# An antibody Fv against a Wohlfahrtiimonas DUF2750 protein

The starting design was an antibody Fv modelled with both chains against a DUF2750 domain-containing protein from Wohlfahrtiimonas.

Target sequence: MDQLQILQPFSDWVSDVLVDIPDETVAYVFNIYEENDAYLVDITGTSTFDASCEDWTDDINWDSGNEMFIIPKENFEGDWEEIHDAIAEALEALMDAEGELADALCDSDAVAVGFIDGELEIIWQEE

Starting design: VH: QVKLVQSGAEVKKPGASVKVSCKASGYISDYDFMAWVRQAPGQGLEWIGEISLRNGNTNYAQKFQGRATMTADTSTSTVYMELSSLRSEDTAVYYCARDWGSGRPMDVWGQGTTVTVSS VL: DIQMTQSPSSLSASVGDRVTITCQASQDVRTYLNWYQQKPGKAPKLLIYYASFLQSGVPSRFSGSGSGTDYTFTISSLQPEDIATYYCQQGRSGSVTFGGGTKVEIK

Numbering is sequential along each chain, not by an antibody scheme. The light chain lay along the target's helical P9, D12 and D16 and reached its loop residues E74 and N75. The heavy chain covered target L40, M68, I70 and P72, with polar contacts to E35, D37, N66 and E67. All structures and binding outcomes here were computed, not measured.

## CDR-H3 and the surrounding loops

The first mutant was heavy-chain R98E/W100V. R98 had formed a salt bridge with target D37, and W100 had rested on target I70 and P72. Next to the starting design, it was predicted to bind worse. No reliable pose emerged. Placing an acid near target D37 may have hurt, but the changes were not separated. The start remained the working design, the best so far and the basis for further changes.

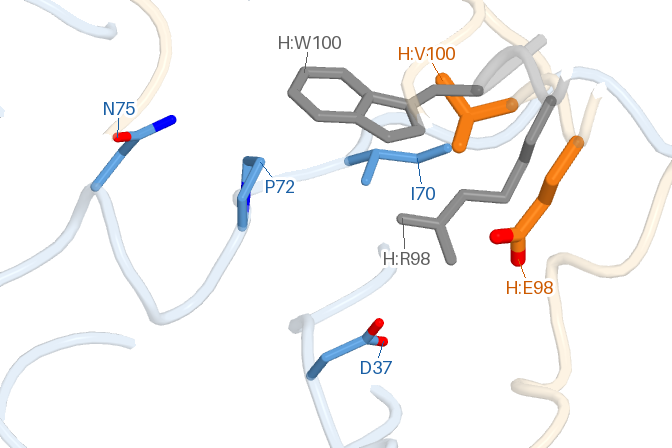
Heavy-chain R98E/W100V, with old side chains gray, new ones orange, and target D37, I70, P72 and N75 blue. Dashes in these pictures mark polar contacts in a single prediction; the discussion ignores those that don't recur across predictions.

Heavy-chain W100L/S102K came with light-chain R30G. W100 had covered target I70 and P72, S102 had grazed target W13 and E67 through F69, and R30 had paired with target D12 and D16. The predicted consequence was greatly weakened binding. The mutant could not be placed with confidence, so lost charge pairing was only a possible cause.

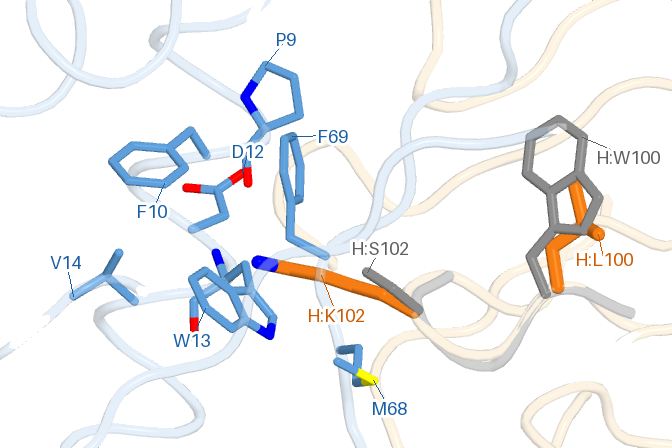
Heavy-chain W100L/S102K laid onto the earlier design's pose, with target P9, D12, W13, M68 and F69.

Heavy-chain F33L accompanied light-chain S56R. F33 had brushed target E67, while S56 had touched target E74 and made a backbone hydrogen bond to target N75. Binding was expected to decrease relative to the working design. L33 had no steady contact, and R56 kept the packing but lost the hydrogen bond. Either loss could have mattered.

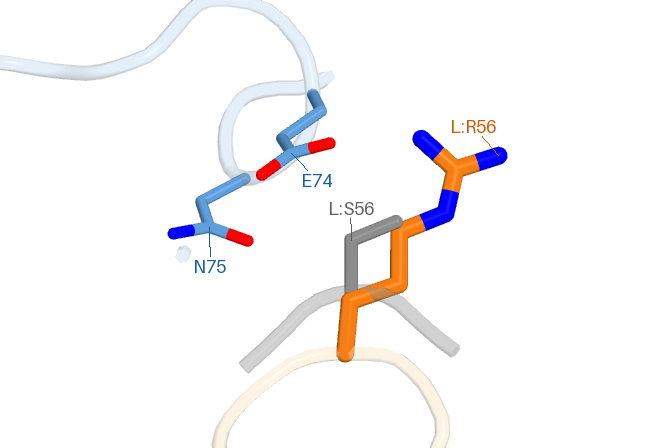
Light-chain S56R beside target E74 and N75.

Next came heavy-chain G101Q with light-chain Y50V. G101 had only skimmed target E67, whereas Y50 had lain against target P9 and hydrogen-bonded to the backbone of target I70. The computed verdict was strongly unfavorable, with no dependable pose. Valine lacks tyrosine's reach and hydroxyl, and glutamine may have crowded the space around the glycine.

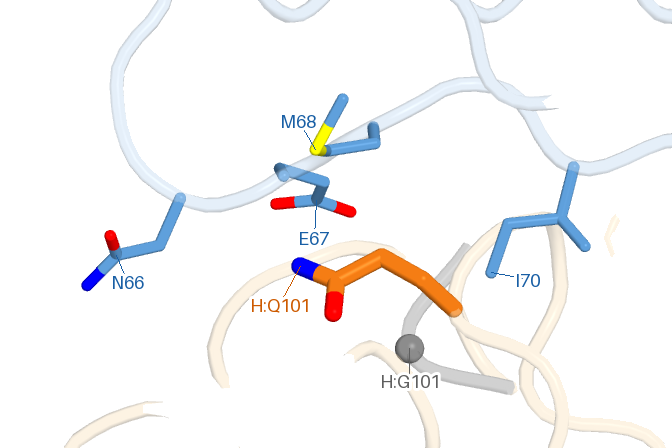
Heavy-chain G101Q with target N66, E67, M68 and I70.

Heavy-chain W100L/S102K was then tried alone, replacing the ring on target I70 and P72 and the serine near target M68. Affinity was estimated to be far lower than the working design's. The pair was thus harmful in this background even with light-chain R30 intact, though the uncertain pose left the reason open.

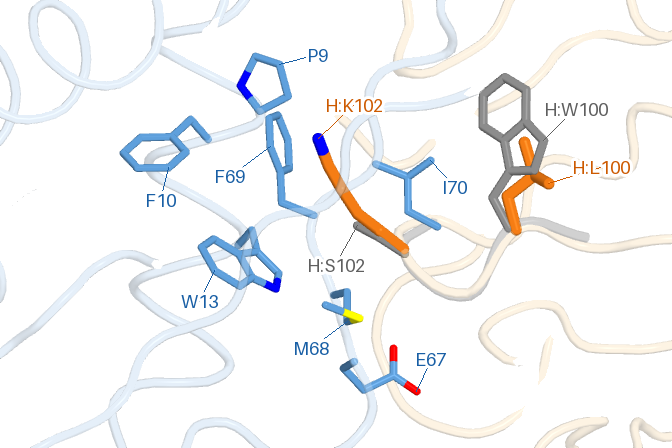
Heavy-chain W100L/S102K superimposed on the earlier design's pose, with target W13, E67, M68, F69 and I70.

## CDR-L1 and the acidic helix

Heavy-chain D99A was combined with light-chain R30K. D99 had made no consistent target contact, and R30 had bridged target D12 and D16. Compared with the working design, this mutant was predicted to bind better, and both changes were carried forward.

K30 still touched target D12, kept the salt bridge to D16 and hydrogen-bonded to target S15. A99 stayed clear of the target, but heavy-chain S102 gained hydrogen bonds to the target's M68 backbone, while heavy-chain R98 lost its salt bridge. Removing a negative charge may have suited this acidic target or resettled CDR-H3, although neither change could be credited alone.

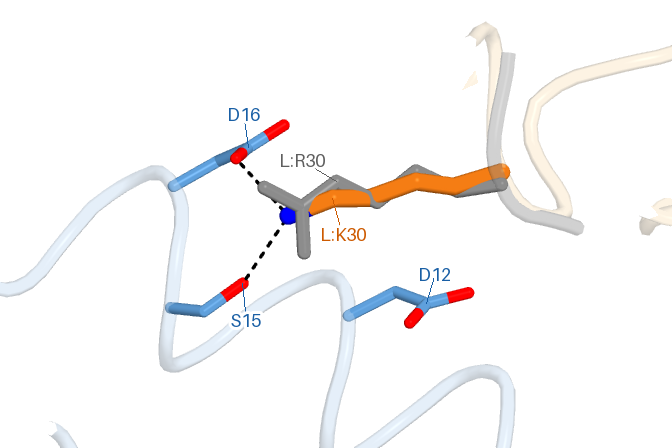
Light-chain R30K with target D12, S15 and D16.

Heavy-chain Y27F joined light-chain T31H/R92A. Y27 had hydrogen-bonded to target E35, T31 had touched target P9 and bonded to D12, and R92 had paired with target D16. The modelled result was much weaker binding. Its geometry was unresolved, but losing hydroxyls and a positive charge that had served target carboxylates was a plausible cause.

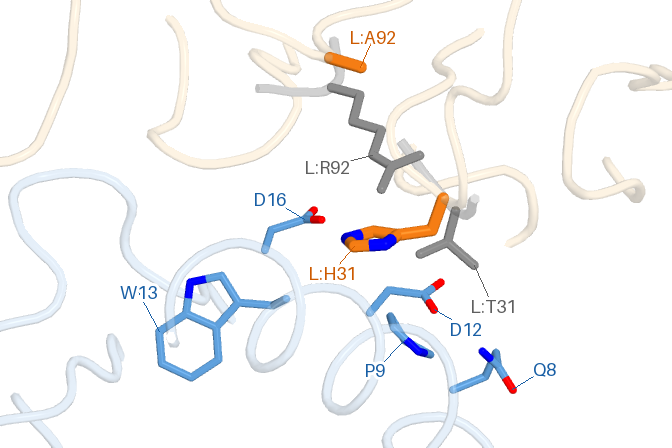
Light-chain T31H/R92A with target Q8, P9, D12, W13 and D16.

## CDR-L2 and the heavy-chain contacts around target N66

Heavy-chain S102D came with light-chain F53L/S56N. S102 had bonded to the backbone of target M68 and I70 and touched F69. F53 had covered target M1, Q5 and P9, and S56 had bonded to target E74. Binding was expected to fall below the working design's. D102 sat near target E67, suggesting charge repulsion, and L53 no longer reached target P9. N56 still touched target E74 and made a backbone hydrogen bond to N75.

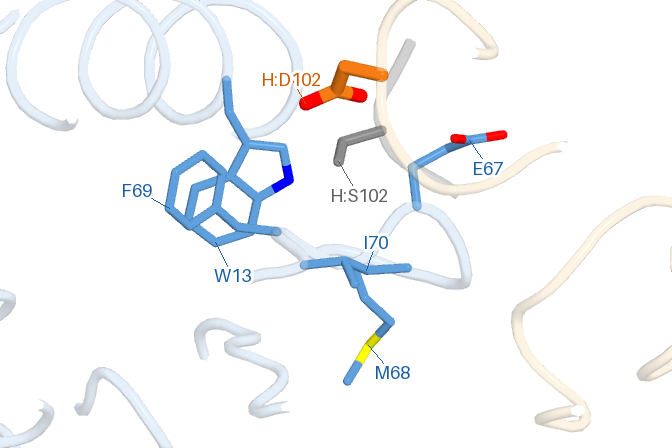
Heavy-chain S102D with target W13, E67, M68, F69 and I70.

Heavy-chain S52A was paired with light-chain Y50I. S52 had hydrogen-bonded to target N66, and Y50 had engaged target P9, F69 and the I70 backbone. The prediction was strongly unfavorable and gave no trustworthy pose. Neither new side chain can hydrogen-bond, and isoleucine may have been a poor substitute for a flat ring.

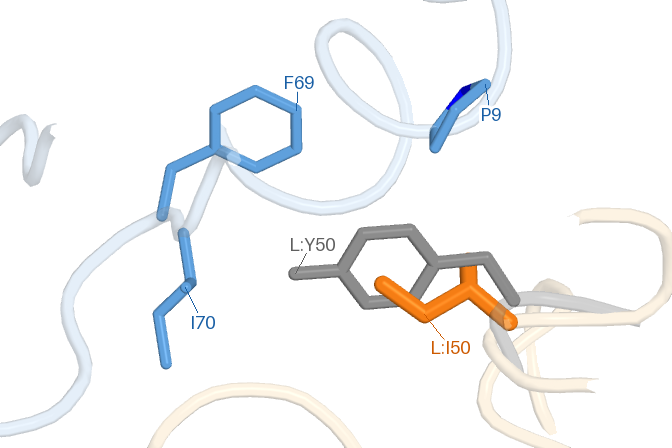
Light-chain Y50I with target P9, F69 and I70.

Heavy-chain S29A/F33L accompanied light-chain L54G. S29 had grazed target E35, F33 had leaned on target N66, and L54 had made a backbone hydrogen bond to target N75. Estimated affinity was far below the working design's. A29 packed against target E35, but L33 lost steady contact and G54 scarcely reached target N75. Glycine's flexibility may have loosened CDR-L2, and heavy-chain S102 also lost hydrogen bonds.

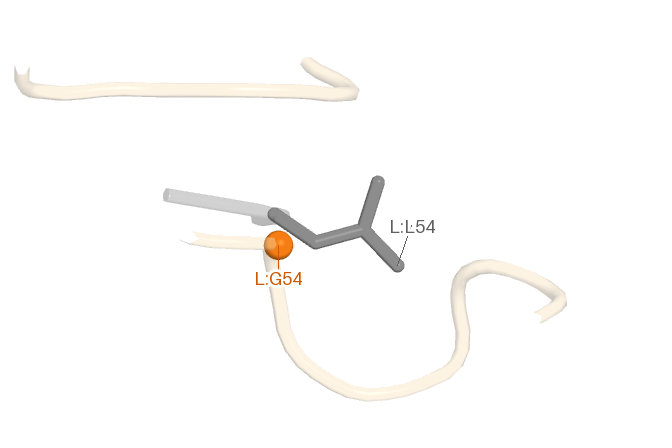
Light-chain L54G, with no target residue near enough to be drawn.

Heavy-chain S52Y came with light-chain F53W. S52 had bonded to target N66, and F53 had lain over target M1, Q5 and P9. Beside the working design, the mutant was predicted to bind better, and it took that design's place. Y52 packed against target N66, W53 covered target Q5, I6 and P9, and heavy-chain S29 gained a hydrogen bond to target E35. The larger aromatic side chains probably buried more surface, though their separate contributions were unknown.

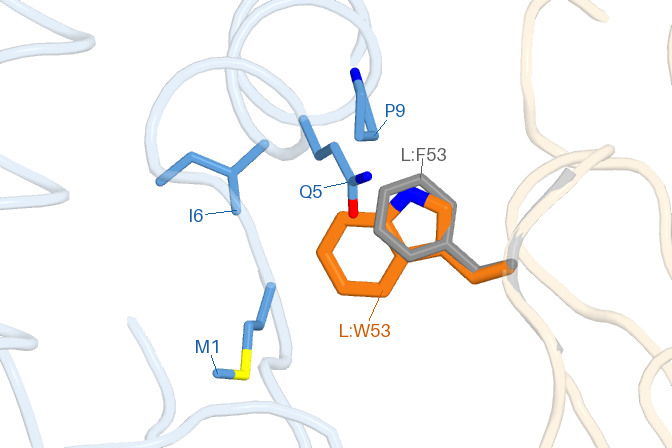
Light-chain F53W with target M1, Q5, I6 and P9.

## CDR-H3 between helix and strand

The next mutant was heavy-chain W100L/S102K/P105I. W100 had rested on target I70 and P72, S102 had bonded to the target's M68 backbone, and P105 had lacked steady contact. The predicted consequence was strengthened binding, and all three changes were kept.

L100 still touched target I70. K102 retained the backbone-to-backbone bond with target M68 and lay against target W13, D16 and E67, an aromatic and acidic setting that plausibly suited lysine's long chain and positive tip. I105 made no steady contact. Yet W100L/S102K had fared very badly earlier. Replacing the proline may have let the loop accommodate the pair, or the changes adopted in between may have done so.

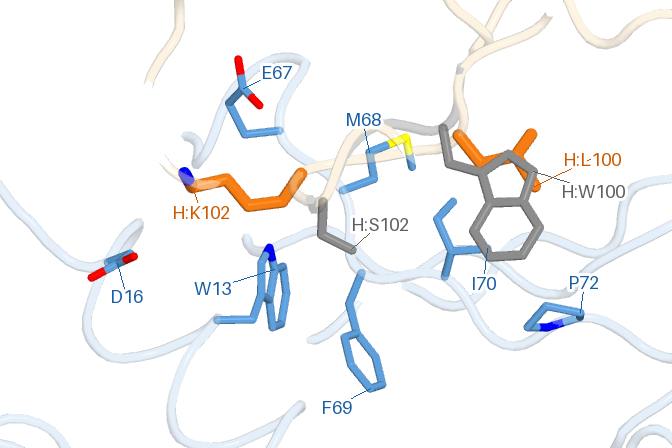
Heavy-chain W100L/S102K with target W13, D16, E67, M68, I70 and P72.

## CDR-H1 and the light-chain loops

Heavy-chain Y27S joined light-chain Y50A/R92A. Y27 had bonded to target E35 and touched N36, Y50 had engaged target P9, F69 and I70, and R92 had paired with target D16. Binding was expected to drop sharply relative to the working design. S27 hydrogen-bonded to target N36 instead, but neither alanine held a contact. The lost ring and salt bridge probably outweighed that new bond.

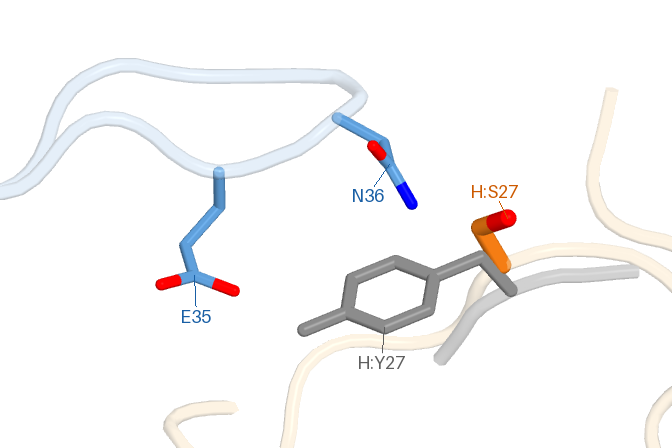
Heavy-chain Y27S with target E35 and N36.

Heavy-chain F33L was combined with light-chain T31V/R92K. F33 had brushed target N66 and E67, T31 had touched target P9 and bonded to D12, and R92 had paired with target D16. The computed verdict was unfavorable. K92 preserved the salt bridge, while V31 kept its backbone bond to target D12 but lost the side-chain one. That missing hydroxyl, or L33's lack of contact, may have been responsible.

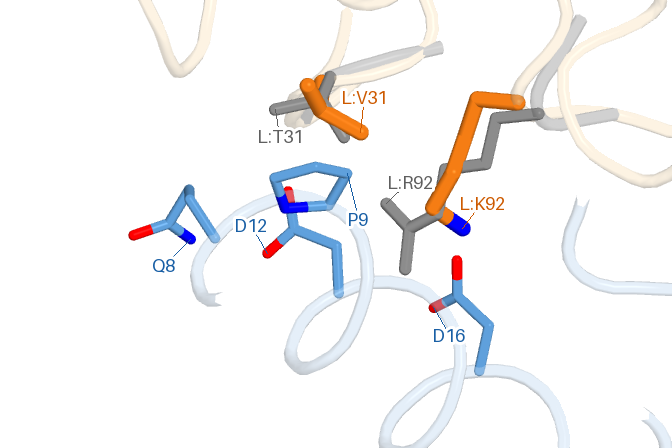
Light-chain T31V/R92K with target Q8, P9, D12 and D16.

## The whole interface

The best design carried heavy-chain S52Y/D99A/W100L/S102K/P105I and light-chain R30K/F53W. It was predicted to bind far better than the start, with a confidently modelled interface.

Final design: VH: QVKLVQSGAEVKKPGASVKVSCKASGYISDYDFMAWVRQAPGQGLEWIGEIYLRNGNTNYAQKFQGRATMTADTSTSTVYMELSSLRSEDTAVYYCARALGKGRIMDVWGQGTTVTVSS VL: DIQMTQSPSSLSASVGDRVTITCQASQDVKTYLNWYQQKPGKAPKLLIYYASWLQSGVPSRFSGSGSGTDYTFTISSLQPEDIATYYCQQGRSGSVTFGGGTKVEIK

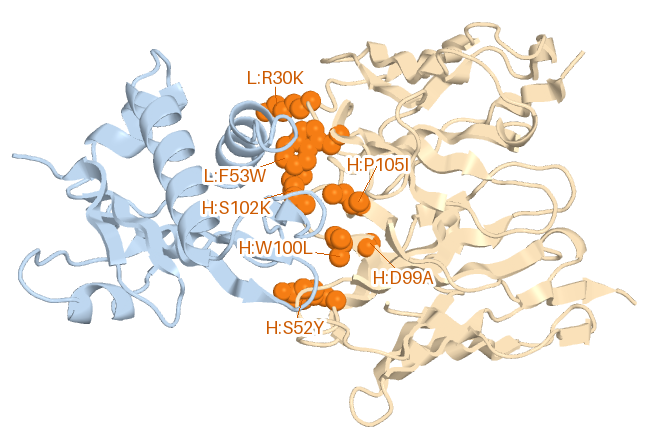
The final complex, with the target pale blue, the binder pale orange and side chains that differ from the start as orange spheres.

The predictions favored positive charges and hydrogen-bond donors facing the target's acids. Light-chain K30, T31, Y32 and R92 served target D12 and D16. Heavy-chain Y27 and S29 met target E35, R98 again paired with target D37, and K102 and R104 met target E67. Aromatic rings were favored for packing: light-chain Y50 and W53 around target P9, and heavy-chain Y52 on target N66. Heavy-chain Y31 and L100 covered the target's hydrophobic L40, M68 and I70.

The predictions argued against acids at heavy-chain 98 or 102, aliphatic replacements for light-chain Y50, loss of the light-chain T31 hydroxyl or R92 charge, and heavy-chain F33L, although each was tested only alongside other changes. Heavy-chain L100 and K102 were favored only with I105 and the earlier adopted changes, so they are best carried over as a set.